# Changing a nanobody against a PPOX class F420-dependent enzyme

The target is a probable F420-dependent enzyme of the PPOX class from Actinomycetes, and the sequence used here may be a single domain of it. The binding site spans strands, helices and loops, and mixes aromatic and other nonpolar side chains with charged ones.

Target sequence: MLSPDVRALFEGPNYAHVATVGPDGSPHSVPLWVGVEGDRIAFLTGPGSRKARNLARDPRVALSITAHDNPFTMATVRGTVELLDGEAAWEIIDRISRKYTGEPYPRGEERVVFLVEPAHALAVNFG

Starting nanobody: EVQLVESGGGVVQPGGSLRLSCAASGFDLEMYSMHWVRQAPGKGPEWVSSIIGDDGPKLYADSVKGRFTISRDNSKNTLYLQMNSLRPEDTALYYCARTPLGPIRPEDILGRIDYSSQGTLVTVSS

Predicted starting complex, target first:
């Protein structure tokens, strides 16, 4: 379950950094768009991306997020992912896109959603 | 130091193609939004195309949709613009630029650029 402070960070237009595990156990981390869907965190990616390939092999994920307008407000989440594709995924993708750009996500490329089931989540404010 | 160095400009016939490259150093492309901007003779800068972060959308100005394709190769830290079906009105100085990550609309991009390349001239003429 996401506390209000964690939820607020993932609902805002902040970039999260996602960490996934590669085939040799090495970490991979990149910033991306996120959203909240019920008690789960959502992000979108191309189905052939490194993070998507990593998550197909090993569904463990970690996310860190910092408020874009306050670098002392941040959260971390660990959990596992479930893949969502098709029209249900595109509804989530459009909600995420509107949050960051004000517009639905342009069609033309394949995209999927990963839904993060949180196992641990913590928000902190250092200052 | 942050540097963006573009190449690939030149003179082409209408209907021709060019591929522009923009090599980045001092930062990783996947940590920023990356853009192509052009400036035609006697005109102000015009946003052309963007890749928003690592997995965000690829966006195009209406004037280039269907003809231009933005891409990047993170292993080479290089941004590309494939320009097909070129027209005389595409003649311009083309440069690549970056913006910090954050909420970005295409109309706001030019005002948020923190680093850009010098530019490479593309001339489309008979």
């Amino acid at each position: 379950m996401l506390s209000p402070d964690v939820r607020a960070l993932f609902e805002g237009p902040n970039y999260a950094h996602v960490a996934t595990v590669g085939p040799d156990g090495s970490p991979h981390s990149v910033p991306l768009w996120v959203g909240v869907e019920g008690d789960r965190i959502a992000f979108l990616t191309g189905p052939g991306s490194r993070k998507a390939r990593n998550l197909a092999r090993d569904p463990r994920v970690a996310l860190s997020i910092t408020a874009h307008d306050n670098p002392f407000t941040m959260a971390t989440v660990r959990g596992t992912v479930e893949l969502l594709d098709g029209e249900a995924a595109w509804e989530i993708i459009d909600r995420i896109s509107r949050k960051y750009t004000g517009e639905p996500y342009p069609r033309g490329e394949e995209r999927v959603v990963f839904l993060v089931e949180p196992a641990h989540a913590l928000a902190v404010n250092f200052g | 130091e942050v540097q963006l160095v573009e190449s690939g400009g030149g003179v082409v016939q209408p209907g021709g193609s060019l591929r522009l490259s923009c090599a980045a150093s001092g930062f990783d492309l996947e940590m920023y939004s990356m853009h192509w901007v052009r400036q035609a003779p006697g005109k102000g800068p015009e946003w052309v195309s963007s890749i928003i972060g690592d997995d965000g959308p690829k966006l195009y100005a209406d004037s280039v949709k269907g003809r231009f394709t933005i891409s990047r190769d993170n292993s080479k830290n290089t941004l590309y613009l494939q320009m097909n079906s070129l027209r005389p009105e595409d003649t311009a100085l083309y440069y690549c630029a970056r913006t910090p990550l954050g909420p970005i609309r295409p109309e706001d991009i030019l005002g948020r650029i923190d680093y850009s390349s010098q530019g490479t001239l593309v001339t489309v003429s008979s």

All structures and binding outcomes here are a model's predictions, and none has been measured in an experiment. Residues are numbered sequentially along each chain, without an antibody numbering scheme.

The starting nanobody uses all three of its binding loops. CDR1 rests on target Val30 and Pro31. CDR2 covers a patch that includes target Trp33, Thr45, Lys51 and Tyr105, while CDR3 meets target Pro13, Tyr15, Pro31, His68 and Tyr100. Each variant makes one change to the best design so far and is compared with it.

Variant 1. The CDR2 change p.Asp55Leu is predicted to be deleterious. The aspartate forms a salt bridge with target Lys51 and a hydrogen bond with target Thr45, neither of which a leucine side chain can supply. That loss is a plausible cause, but the variant cannot be placed reliably on the target, so its contacts are unknown. Asp55 stays.

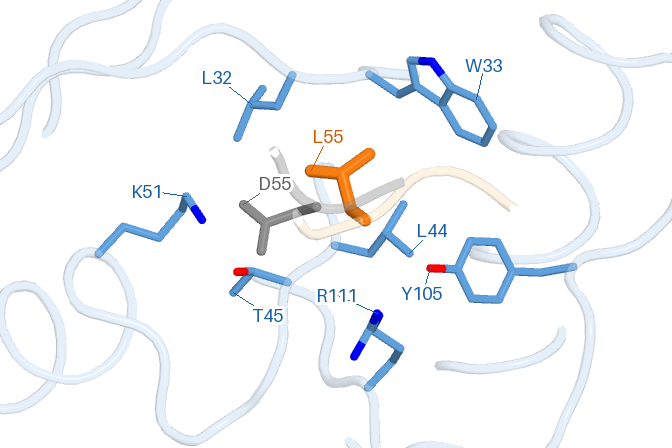
The p.Asp55Leu change, with the old side chain in gray, the new one in orange and target residues, including Thr45, Lys51 and Tyr105, in blue. Each close-up shows one of several predicted models, with close polar atoms joined by dashes; only those that persist from model to model count as bonds in the text.

Variant 2. Just past CDR2, p.Leu59Val is predicted to be neutral. Leucine grazes target Pro106, and the shorter valine instead brushes target Trp33 and Thr101. One marginal contact seems to be worth about as much as another, and the leucine is kept.

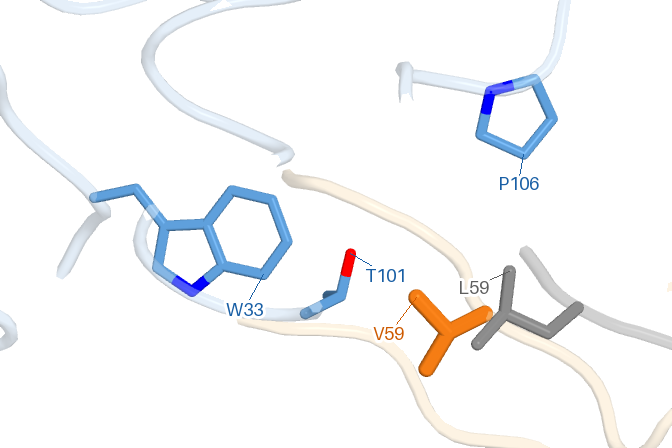
The p.Leu59Val change with target Trp33, Thr101 and Pro106.

Variant 3. For p.Gly102Ser in CDR3, the prediction is also neutral. Glycine only skims target Tyr15, whereas serine makes a backbone hydrogen bond to it. The extra bond brings no evident advantage, so the design retains glycine.

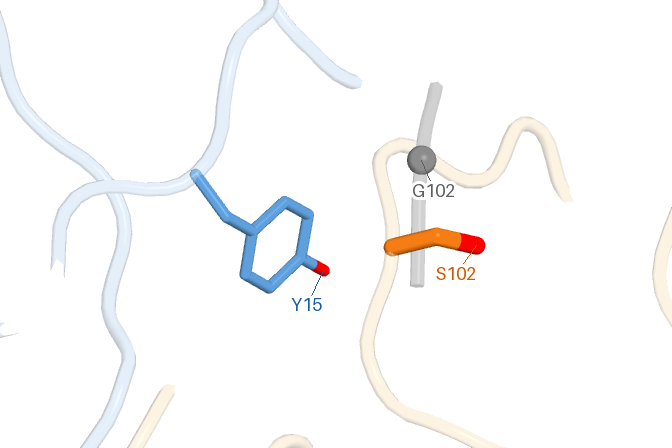
The p.Gly102Ser change beside target Tyr15.

Variant 4. Reversing a CDR2 charge with p.Lys58Asp is predicted to be neutral. Lysine lies against target Glu109 and forms a salt bridge with it, while aspartate puts a like charge nearby. The contacts would suggest a penalty and do not explain the result, though water may screen these charges. Lys58 remains.

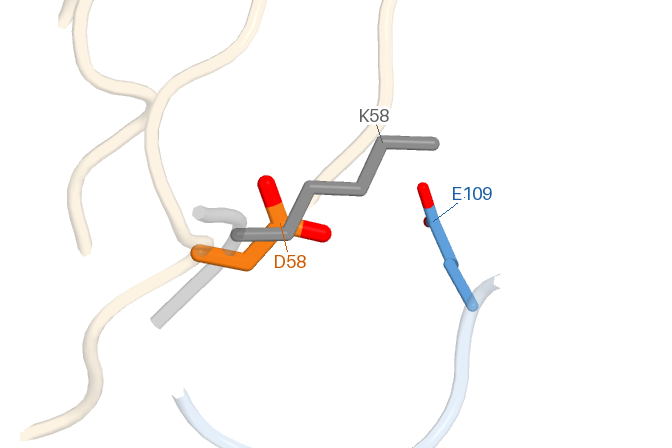
The p.Lys58Asp change beside target Glu109.

Variant 5. In CDR3, p.Asp108Glu is predicted to be beneficial. The side chain keeps its charge and grows by one methylene group. Neither residue has a stable contact with the target, so the interface offers no direct explanation. Glu108 is carried forward in the best design so far.

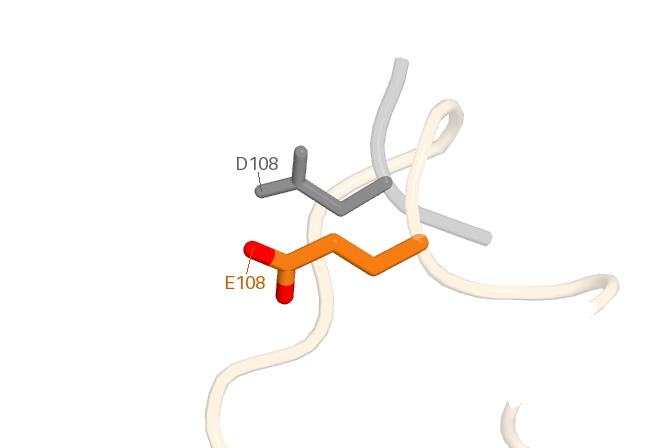
The p.Asp108Glu change, with no target residue near enough to be drawn.

Variant 6. The CDR2 change p.Asp54His is predicted to be strongly beneficial. Both residues lie against target Val30, but histidine replaces the salt bridge to target Lys51 with a hydrogen bond. Elsewhere, binder Glu30 loses its contact with target Val30, and binder Asp55 loses a hydrogen bond to the backbone of target Gly46. Since Asp55 already pairs with the lysine, a polar ring may suit this spot better than a second negative charge. His54 joins Glu108 in the best design so far.

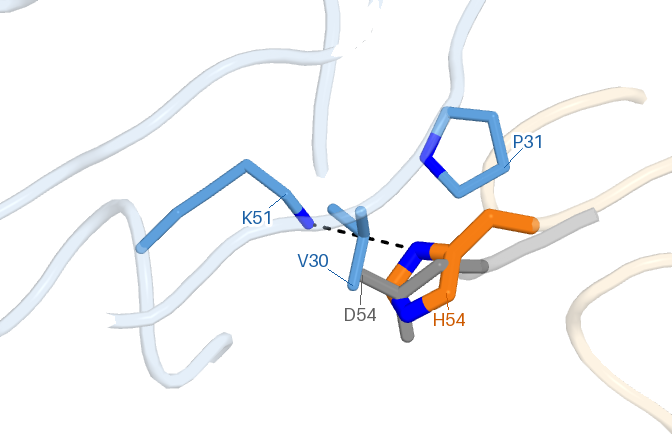
The p.Asp54His change with target Val30, Pro31 and Lys51.

Variant 7. Further along CDR2, p.Pro57Tyr is predicted to be deleterious. Proline sits against target Trp33, Tyr105 and Pro106. Tyrosine keeps the first two, reaches target Leu32 and Leu44, and hydrogen bonds to the backbone of target Trp33. Its neighbors gain contacts too, including a salt bridge from binder Asp55 to target Arg111. However, binder Asp55 and Gly56 lose their backbone hydrogen bonds to target Tyr105, and binder Met31 leaves target Pro31. The new contacts apparently fail to make up for the old arrangement, and proline stays.

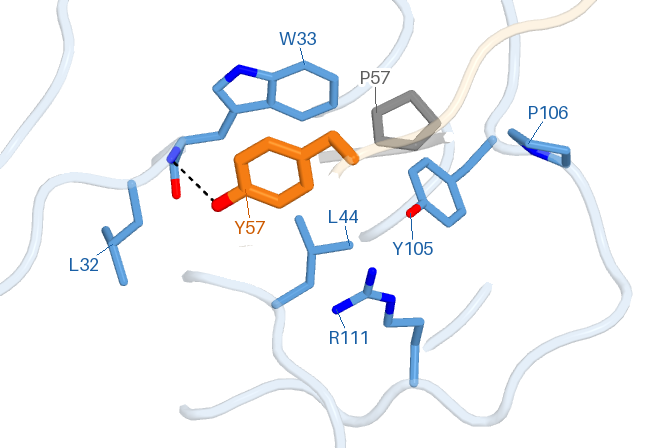
The p.Pro57Tyr change with target Leu32, Trp33, Leu44, Tyr105, Pro106 and Arg111.

Variant 8. A strongly deleterious effect is predicted for p.Gly102Asp in CDR3. Both residues make only glancing contact with target Tyr15, so the contacts do not account for it. Because serine is tolerated here in the starting design, the cost may come from aspartate's charge or greater size. Gly102 is retained.

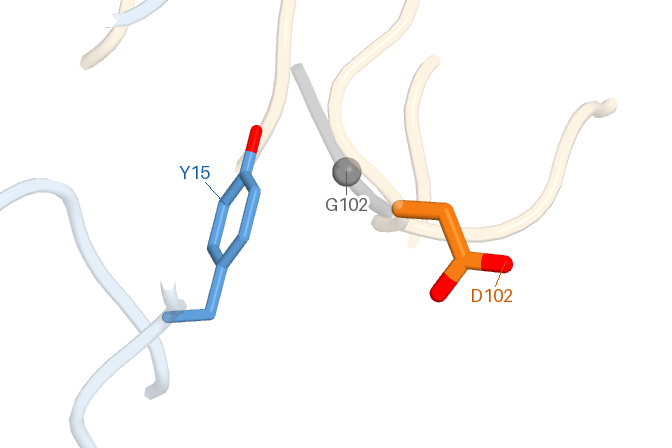
The p.Gly102Asp change beside target Tyr15.

Variant 9. At the next CDR3 position, p.Pro103Gly is predicted to be strongly deleterious. The proline ring nestles against target Pro13, His68 and Tyr100, while glycine keeps just a faint contact with Tyr100. Binder Asp55 also loses a backbone hydrogen bond to target Arg111. Removing the ring probably costs both nonpolar contact and loop stiffness, and the change is dropped.

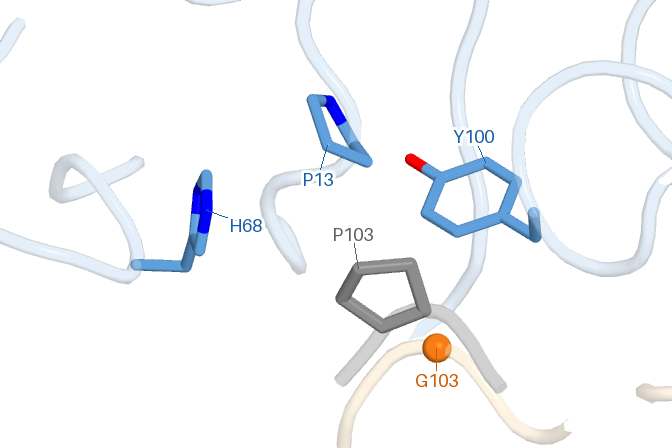
The p.Pro103Gly change with target Pro13, His68 and Tyr100.

Variant 10. Back in CDR2, the prediction for p.Pro57Ile is strongly deleterious. Isoleucine still meets target Trp33 and Tyr105 but misses target Pro106. Binder Arg105 gains a contact with target Thr101, yet binder Asp55 and Gly56 lose their backbone hydrogen bonds to target Tyr105. Tyrosine at position 57 breaks the same two bonds, which suggests that proline holds the loop in the shape they require. Pro57 stays.

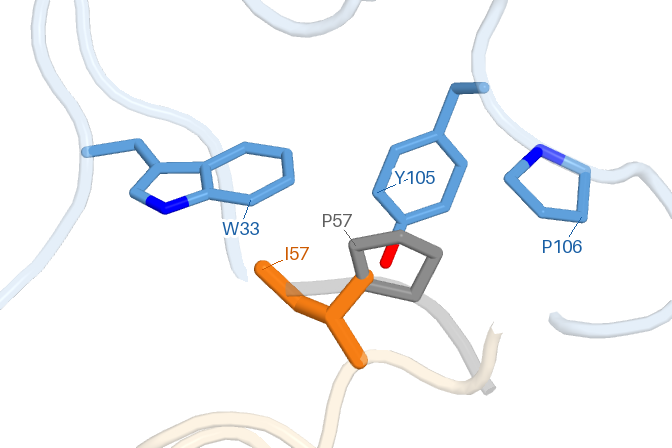
The p.Pro57Ile change with target Trp33, Tyr105 and Pro106.

Variant 11. Lengthening a CDR2 acid with p.Asp55Glu is predicted to be neutral. Glutamate preserves the salt bridge to target Lys51 and the hydrogen bond to target Thr45, and adds contacts with target Leu32 and the Gly46 backbone. Among other shifts, binder positions 55 and 56 lose their backbone bonds to target Tyr105. Gains and losses seem to cancel, and the contrast with leucine suggests that the acidic group matters more than its exact reach. The design keeps aspartate.

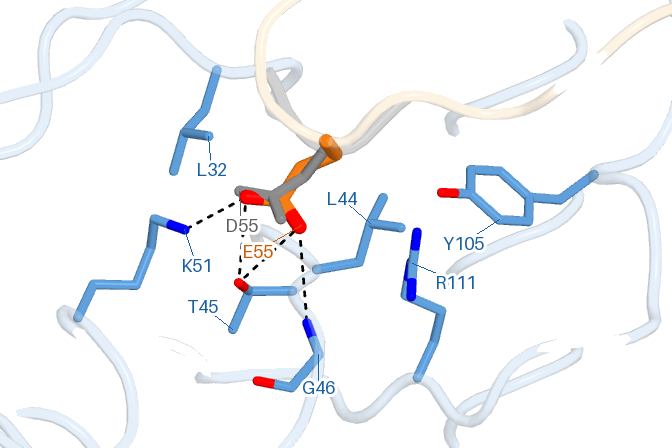
The p.Asp55Glu change with target residues including Leu32, Thr45, Gly46, Lys51 and Tyr105.

Variant 12. In the binder's CDR1, p.Ser33Trp is predicted to be strongly deleterious. The serine has no lasting contact with the target, and the tryptophan variant yields no trustworthy arrangement of the complex. The large ring might crowd the neighboring loops, but there are no contacts to confirm this. Serine is kept.

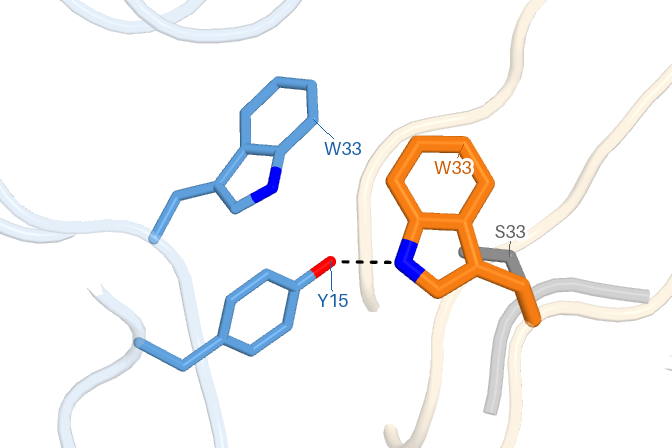
The binder's p.Ser33Trp change with the target's Tyr15 and Trp33.

Variant 13. The CDR3 change p.Ile104Asn is predicted to be deleterious. The isoleucine backbone hydrogen bonds to the backbone of target Tyr100, whereas asparagine bonds to target Tyr15 instead. Binder Arg105 gains contact with target Thr101, and binder Leu59 loses contact with target Pro106. The polar side chain may draw the loop away from a more useful backbone pairing. Ile104 remains.

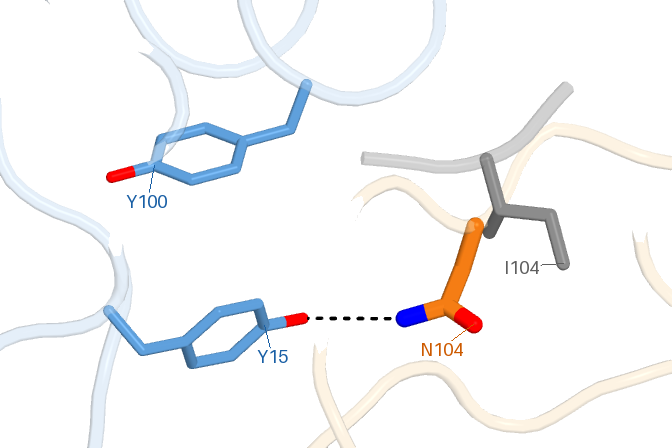
The p.Ile104Asn change with target Tyr15 and Tyr100.

Variant 14. For p.Pro106Arg in the binder's CDR3, the predicted effect is strongly beneficial. This proline only brushes target Thr101, while the long, positively charged arginine forms a salt bridge with target Glu103. The likely reason for the gain is that a little-used position acquires a charged partner at small cost. Arg106 is carried forward with His54 and Glu108.

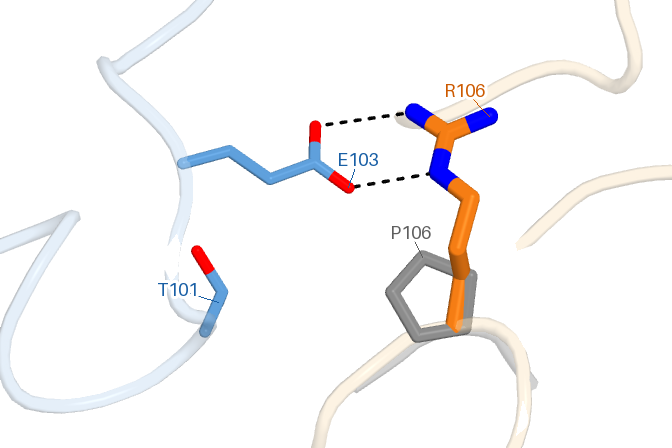
The binder's p.Pro106Arg change with target Thr101 and Glu103.

Variant 15. Earlier in CDR3, p.Leu101Phe is predicted to be strongly deleterious. Leucine fits against target Tyr15 and Pro31, and phenylalanine keeps both while adding target His17. However, backbone hydrogen bonds disappear between binder Ile104 and target Tyr100, and between binder Gly56 and target Tyr105. Binder Asp55 also trades its backbone bond to target Arg111 for a salt bridge. The bulkier ring may shift how both loops sit, and the change is not kept.

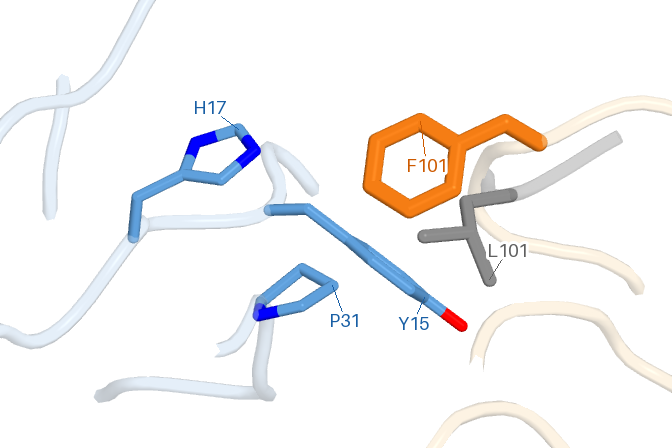
The p.Leu101Phe change with target Tyr15, His17 and Pro31.

Variant 16. At the same position, a deleterious effect is predicted for p.Leu101Ile. Isoleucine holds on to target Tyr15 but loses target Pro31. It is the same size as leucine and branches closer to the backbone, so shape appears to matter here as well as bulk. Leu101 stays.

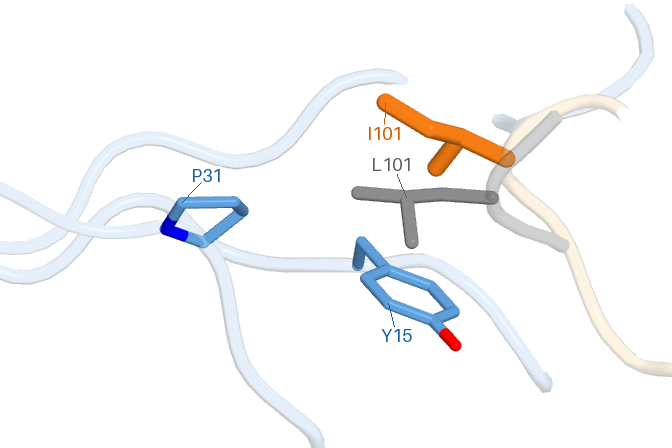
The p.Leu101Ile change with target Tyr15 and Pro31.

The best design overall is variant 14, which carries p.Asp54His, p.Pro106Arg and p.Asp108Glu. Together these changes are predicted to be strongly beneficial relative to the starting nanobody, and the interface is modelled with confidence.

Final nanobody: EVQLVESGGGVVQPGGSLRLSCAASGFDLEMYSMHWVRQAPGKGPEWVSSIIGHDGPKLYADSVKGRFTISRDNSKNTLYLQMNSLRPEDTALYYCARTPLGPIRREEILGRIDYSSQGTLVTVSS

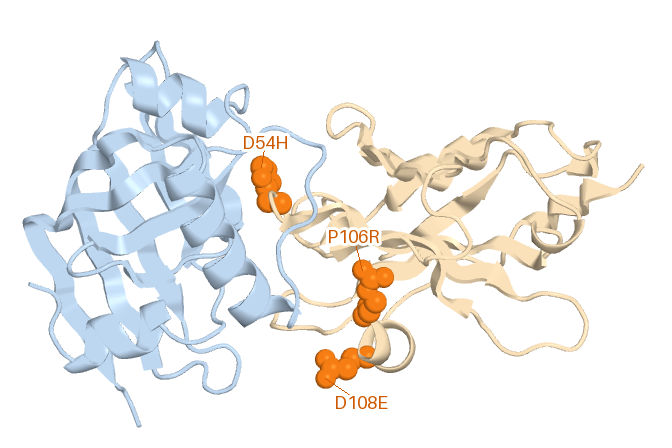
The whole final complex, with the target in pale blue, the binder in pale orange and the side chains that differ from the start as orange spheres.

In CDR2, the predictions favor histidine at binder position 54, against target Val30 and Lys51, and an acid of either length at 55, paired with target Lys51 and Thr45. They favor proline at 57, against target Trp33, Tyr105 and Pro106. Binder positions 58 and 59 tolerate the one change tried at each, while binder Met31 and Ile52 supply nonpolar contacts whose importance is untested.

In CDR3, they favor leucine at binder position 101 to meet both target Tyr15 and Pro31, glycine or serine at 102, and proline at 103 against target Pro13, His68 and Tyr100. Isoleucine at 104 keeps the backbone pairing with target Tyr100, and arginine at 106 complements target Glu103. Glutamate is preferred at binder position 108 for reasons the contacts do not reveal.

The predictions disfavor replacing binder Pro57 or Pro103, putting a large aromatic ring at binder position 33 or 101, making 55 nonpolar, and placing aspartate at 102 or asparagine at 104. Extra contacts alone are a poor guide on this target, since the larger rings at 57 and 101 touch more of it, yet displace existing backbone hydrogen bonds and are predicted to fare worse.